# A nanobody loop on a DUF3143 domain

An aspartate on a helix, near a phenylalanine and a leucine, marked this site on a DUF3143 domain-containing protein from Cyanobacteriota. The binder was a nanobody, numbered here sequentially rather than by an antibody scheme. All structures and binding effects below, however plausible, were computed and never measured.

Target: MNFPSADTPLYNHPLPLIEEWLDNLGCKQDPEELHCWSIETPQWQAKIALDVEEITVSYLNAGDNNGDLTRSFPYSLSREDIEAAVFSGP

Starting nanobody: QVQLQESGGGLVQAGGSLRLSCAASGRTSSLYAMGWFRQAPGKEREFVATVNWSDGSTVYADFVKGRFTLSRDNAKNMVYLQMNSLKPEDTAVYYCGARSYYASSYHYELYDYWGQGTQVTVSS

In silico complex, binder last:
Amino acid sequence: MNFPSADTPLYNHPLPLIEEWLDNLGCKQDPEELHCWSIETPQWQAKIALDVEEITVSYLNAGDNNGDLTRSFPYSLSREDIEAAVFSGP
Amino acid sequence: QVQLQESGGGLVQAGGSLRLSCAASGRTSSLYAMGWFRQAPGKEREFVATVNWSDGSTVYADFVKGRFTLSRDNAKNMVYLQMNSLKPEDTAVYYCGARSYYASSYHYELYDYWGQGTQVTVSS
């Protein structure tokens, strides 16, 4: 499928394109919870959830007291902004 | 990780000036950008001005029209907003906001850290 321009709000992407976008960025879908994704880089690892109104990222062991650091972004933000915010790391 | 504290708000007559200050503390070495937002009652928090921490470049919302000037003191992790030619429509709670990553837009939901806000009231 052709991606909309990167400045397009994420809610203007059909779900298969959002899934392709996450796959292209190196994320793996949870086969038991299809809205849940994970990624591991050499520097950090995260769980990503495609929730009803927002995308949520939890960076493992990156928060206070080695807890998780969580950020959420509404789908009204552009794909490029969400990509930059999520995949820049904790 | 980062704490922000605003000061400098108050009551001022239309045409007057105020200077807002925001101090950052904590893990400030991770900051990418820091700036100012405002929120009037019943409205969404809106972008006013921001500075990129590495190169000092500044961006202003269109409604500022040269009336506000953002400056920074990197050694003290401070930003300042000089607000001149204030109008009643500038009345709002002003928030200092910061983020630790790049993004191309300045929507408030792309910011991680917030102060408690400082009230600015401009009477006619």

The nanobody's CDR3 loop lay across target D81 and A85 in a helix, R71, F73 and P74 in a strand, and L77 in a loop. Each round was compared with the current lead, initially this starting design.

## Around D81 and F73

Round 1 combined S to K at position 105 with L to V at position 110. Binder S105 had made backbone and side-chain hydrogen bonds to target D81, while L110 rested against F73, L77 and D81. The pair hurt predicted binding. No reliable pose emerged, and neither replacement could be blamed alone.

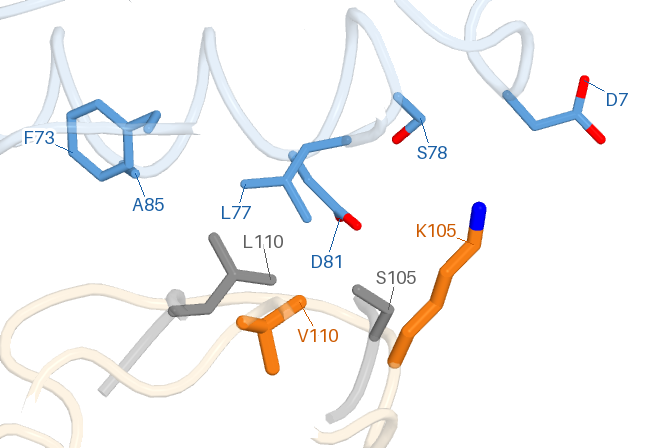
S to K at 105 and L to V at 110 near target F73, L77 and D81, with old side chains gray, new ones orange and target residues blue. Here and below, any dashes link polar atoms that lie close in one sampled model; the description keeps to bonds found in a majority of the models.

Round 2 tried Y to D at position 101, whose ring had lain against target R71, F73 and A85. Judged against the current lead, it diminished predicted binding. The model could not place it confidently; a small, charged group probably suited this partly nonpolar patch poorly.

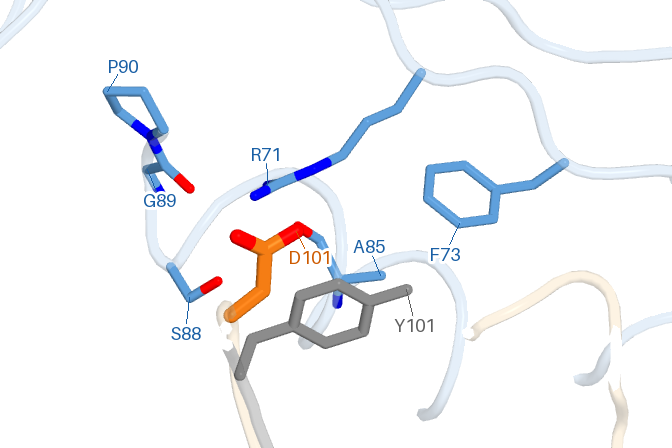
Y to D at 101, overlaid on the earlier pose, near target R71, F73 and A85.

In round 3, A to N at position 103 enlarged a residue that only grazed target D81. Incorporating it reduced predicted affinity. The pose became uncertain, which so faint a contact did not explain.

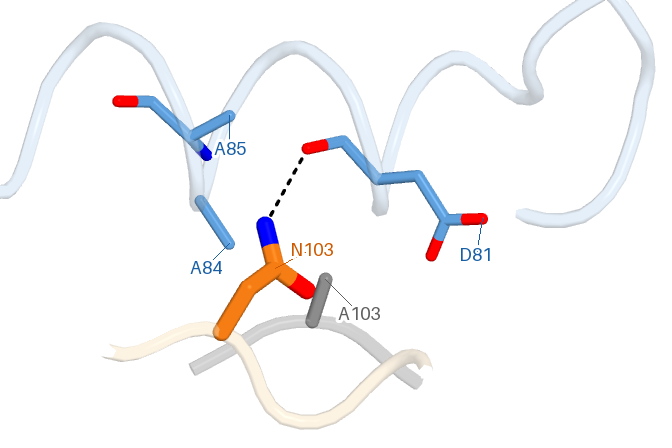
A to N at 103 near target D81, A84 and A85.

Round 4 evaluated L to F at position 110, in contact with target F73, L77 and D81. The result was a looser predicted binder, without a dependable pose. Hydrophobicity alone was apparently insufficient, and the rigid ring may not have fitted.

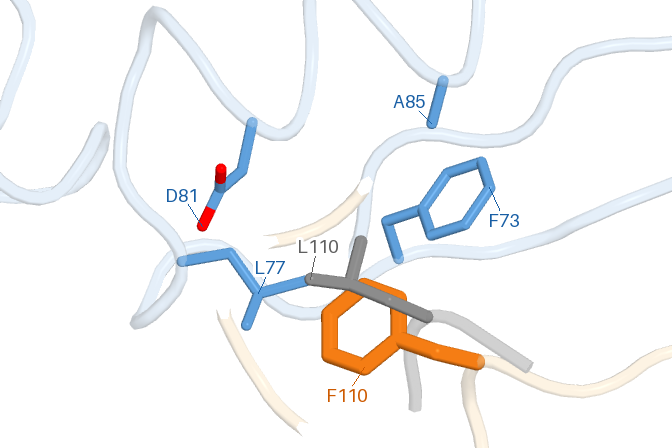
L to F at 110 near target F73, L77 and D81.

Round 5 made Y to S at position 101, removing the ring from target R71, F73 and A85. Predicted affinity came out behind, with no settled pose. Since neutral serine also fared poorly, lost ring packing seemed a likelier cause than charge alone.

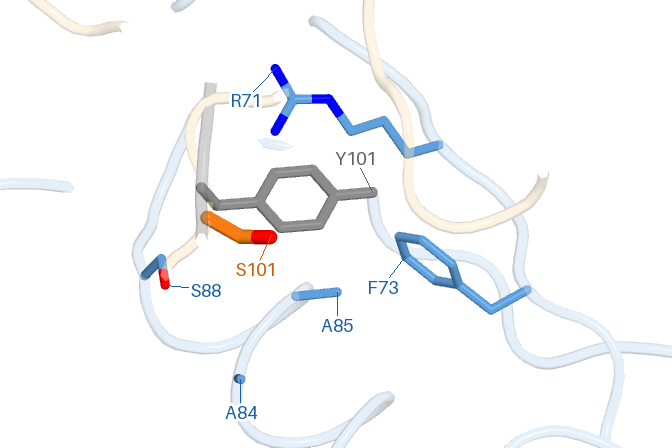
Y to S at 101 near target R71, F73 and A85.

## The strand and the nonpolar patch

Round 6 paired Y to F at position 101, against target R71, F73 and A85, with E to D at position 109, against P74. Together they helped predicted binding, and both entered the current lead. F101 now met A84, A85 and S88, while D109 kept P74. The tyrosine hydroxyl seemed dispensable, though this round could not divide the credit.

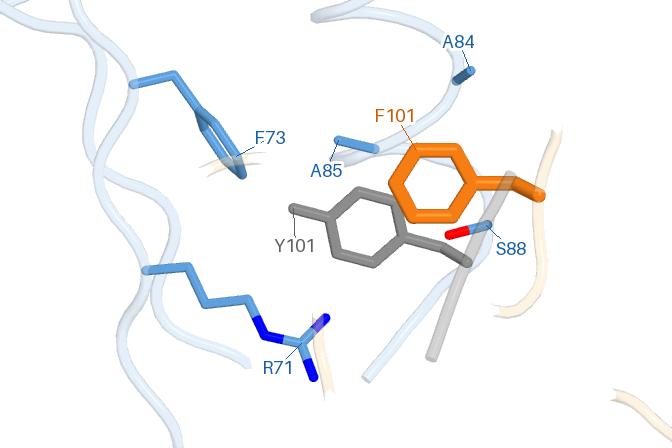
Y to F at 101 near target R71, F73, A84, A85 and S88.

Round 7 joined S to T at position 105, whose backbone bonded to target D81, with L to V at position 110, against F73, L77 and D81. Relative to the current lead, predicted binding was greatly diminished, and no trustworthy pose remained. Both new residues branch next to the backbone, and either might have strained the loop.

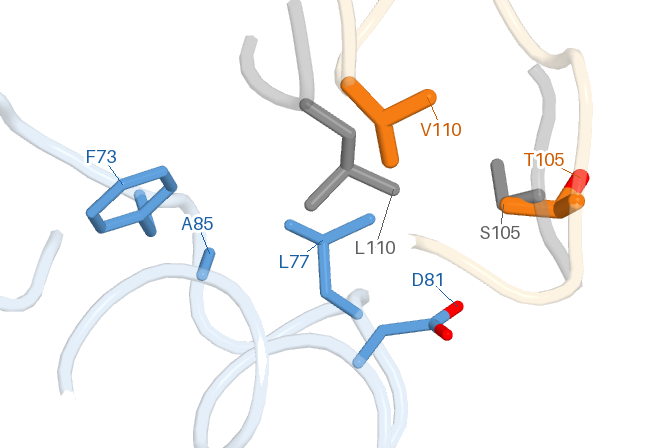
S to T at 105 and L to V at 110 near target F73, L77 and D81.

Round 8 tested L to I at position 110 alone, at the same three target residues. It sharply reduced predicted affinity and left the pose unresolved. Isoleucine matches leucine in size, so this spot apparently selected for shape.

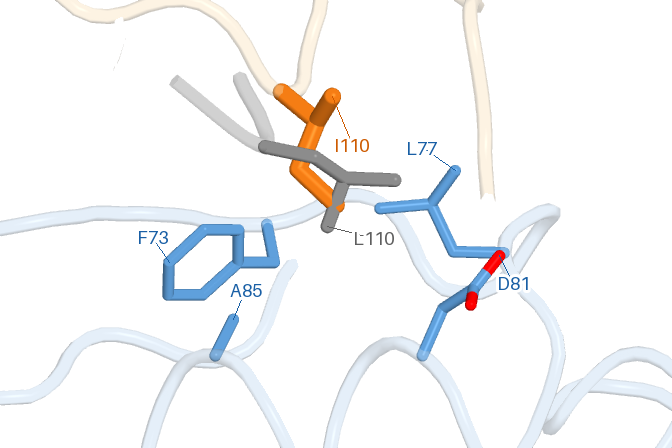
L to I at 110 near target F73, L77 and D81.

Round 9 combined A to Y at position 103, then touching target D81, with D to Y at position 112, which lay against R71 and formed a salt bridge with it. The variant was a far looser predicted binder, with no credible pose. Crowding, loss of the charge pair, or both could have been responsible.

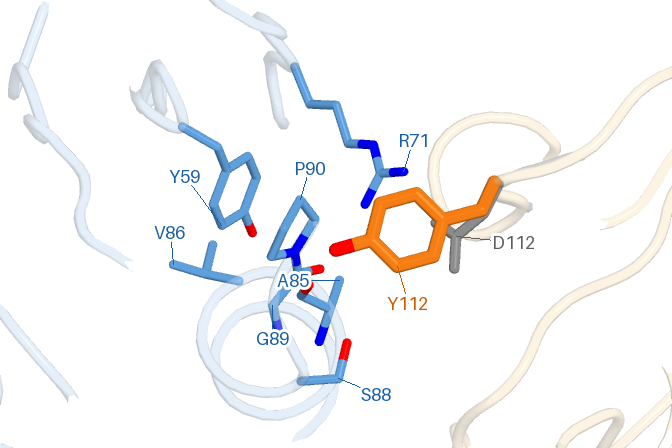
D to Y at 112, overlaid on the earlier pose, near target R71, A85 and S88.

## The helix face and its flanks

Round 10 made S to A at position 104, whose backbone and hydroxyl had both bonded to target D81. Predicted affinity came out ahead, and A104 joined the current lead. It only brushed D81 and A84, so the contacts did not explain the gain. A hydroxyl may not always repay the cost of shedding its water.

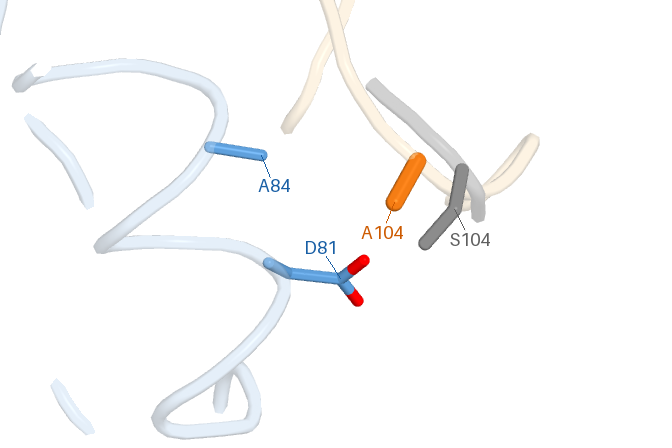
S to A at 104 near target D81 and A84, with the old binder overlaid on the new pose.

Round 11 concerned D to E at position 109, restoring the original residue where aspartate touched target P74 and L77. This hurt predicted binding. Glutamate kept both contacts, leaving the cause unclear, but the result suggested that the shorter acid had contributed in round 6.

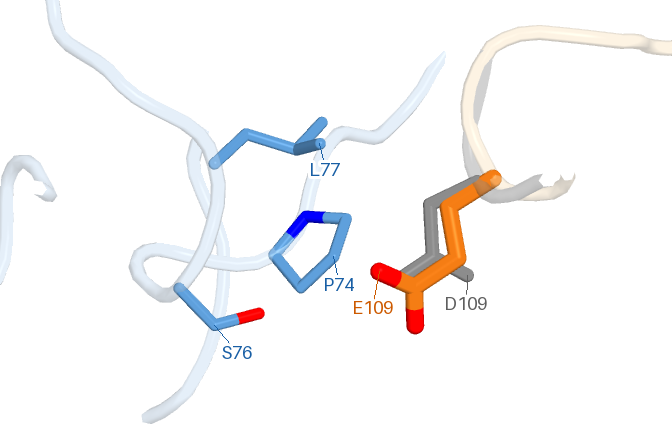
D to E at 109 near target P74, S76 and L77.

Round 12 tried S to D at position 100, a hydrogen-bond partner of target R71. Against the current lead, it greatly diminished predicted binding. Despite its opposite charge, D100 scarcely reached R71. The bond's geometry probably mattered more than charge.

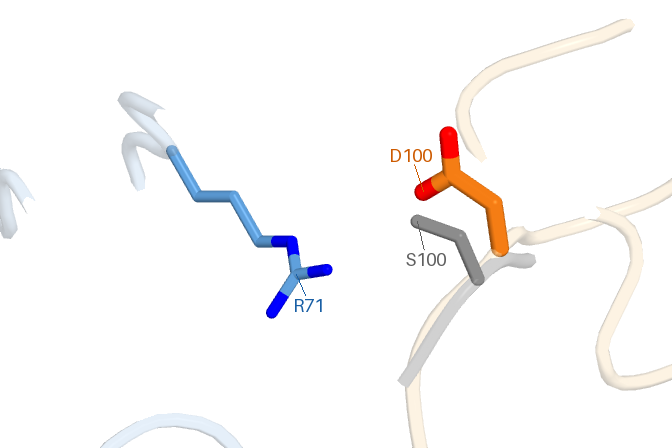
S to D at 100 near target R71.

Round 13 introduced Y to P at position 102, which sat against target A84 and S88. It strongly boosted predicted affinity and was carried forward. P102 kept both contacts, while binder A104 gained packing with E80 and a backbone hydrogen bond to D81. Binder R27 lost a salt bridge to target D64. Proline restricts the backbone and may have held the loop in a shape suited to the helix.

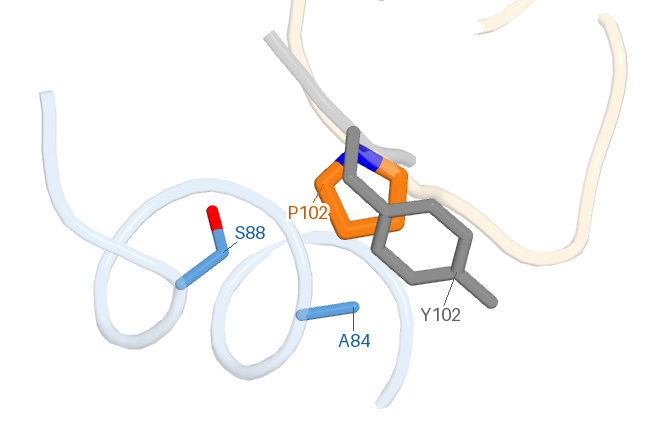
Y to P at 102 near target A84 and S88.

## The charged residues D81 and R71

Round 14 evaluated S to D at position 105, which bonded to target D81 through backbone and hydroxyl. The result was a much looser predicted binder. D105 kept the backbone bond and touched L77, but put a negative charge beside D81, where repulsion was likely. Binder F101 left R71 and F73 for A84, and S100 lost its bond to R71.

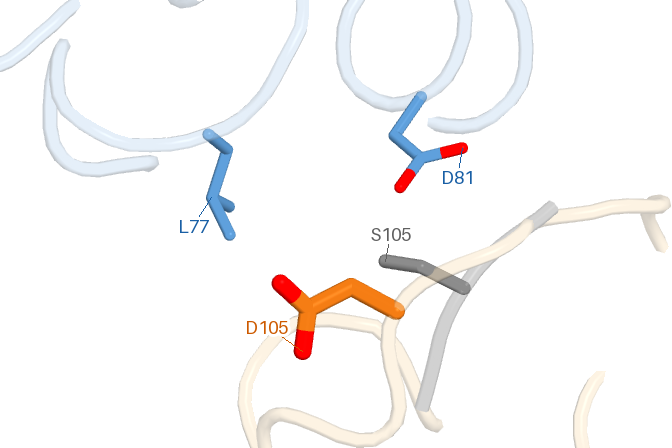
S to D at 105 near target L77 and D81.

Round 15 made D to P at position 112, by then only grazing target R71. Predicted affinity came out behind. P112 leaned on R71, but S100 lost its hydrogen bond there and F101 traded R71 and F73 for A84 and S88. Proline here seemed to pull those residues off the strand.

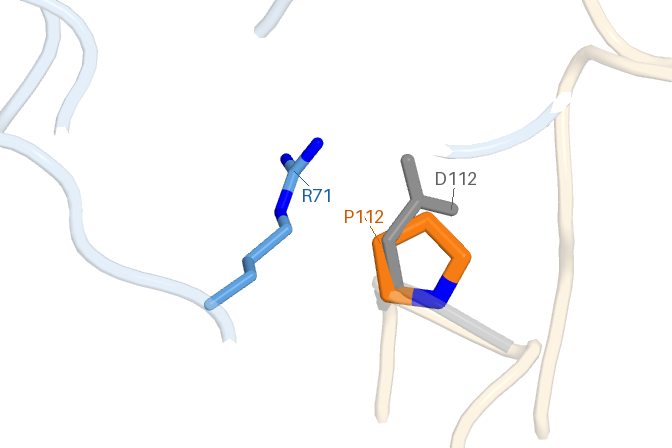
D to P at 112 near target R71, with the old binder overlaid on the new pose.

Round 16 turned to S to Y at position 105, again replacing the serine bonded to target D81. It badly hurt predicted binding, and no convincing pose was found. The large ring probably could not put its hydroxyl where serine's had been.

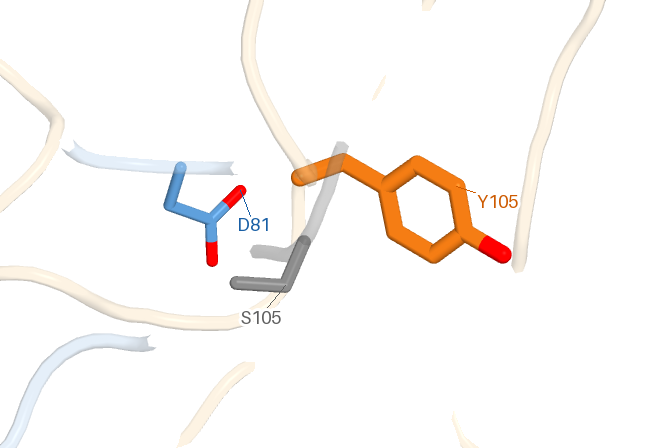
S to Y at 105, overlaid on the earlier pose, near target D81.

Round 17 tried F to D at position 101, which lay against target R71, F73 and A85. Compared with the current lead, predicted binding fell steeply, and the pose was uncertain. As before, a nearby arginine apparently could not compensate for the missing ring.

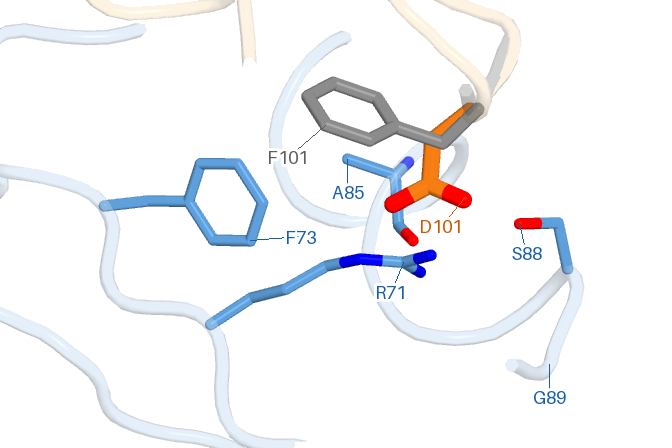
F to D at 101, overlaid on the earlier pose, near target R71, F73 and A85.

## The whole interface

The best design came from round 13 and carried F101, P102, A104 and D109. It was predicted to bind far better than the start, with a confidently modelled interface.

Final nanobody: QVQLQESGGGLVQAGGSLRLSCAASGRTSSLYAMGWFRQAPGKEREFVATVNWSDGSTVYADFVKGRFTLSRDNAKNMVYLQMNSLKPEDTAVYYCGARSFPAASYHYDLYDYWGQGTQVTVSS

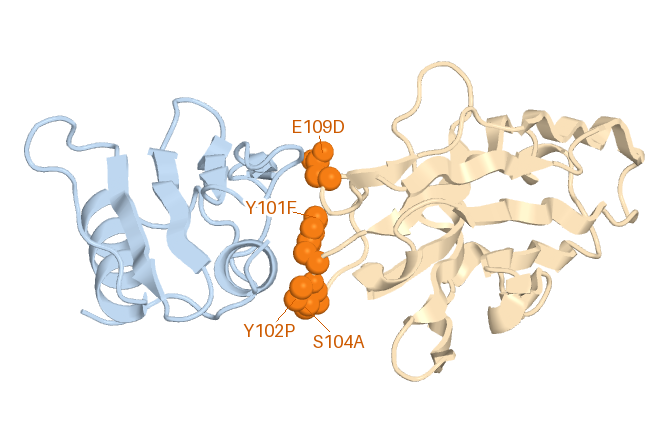
The final complex, with the target pale blue, the binder pale orange and side chains differing from the start as orange spheres.

The predictions favored a closely fitted CDR3. On the nonpolar side, they called for an aromatic ring at binder position 101 against target R71, F73 and A85, and leucine at 110 against F73 and L77, beside the untested H107. Along the helix, they favored proline at 102, alanine at 103 and 104, and serine at 105, with D81 held by two backbone bonds and one hydroxyl. Along the strand, they preferred serine at 100 for R71, the shorter acid at 109 for P74, and the original aspartate at 112.

They disfavored acids at 100, 101 or 105, larger residues at 103 or 105, proline at 112, and even near relatives of leucine at 110.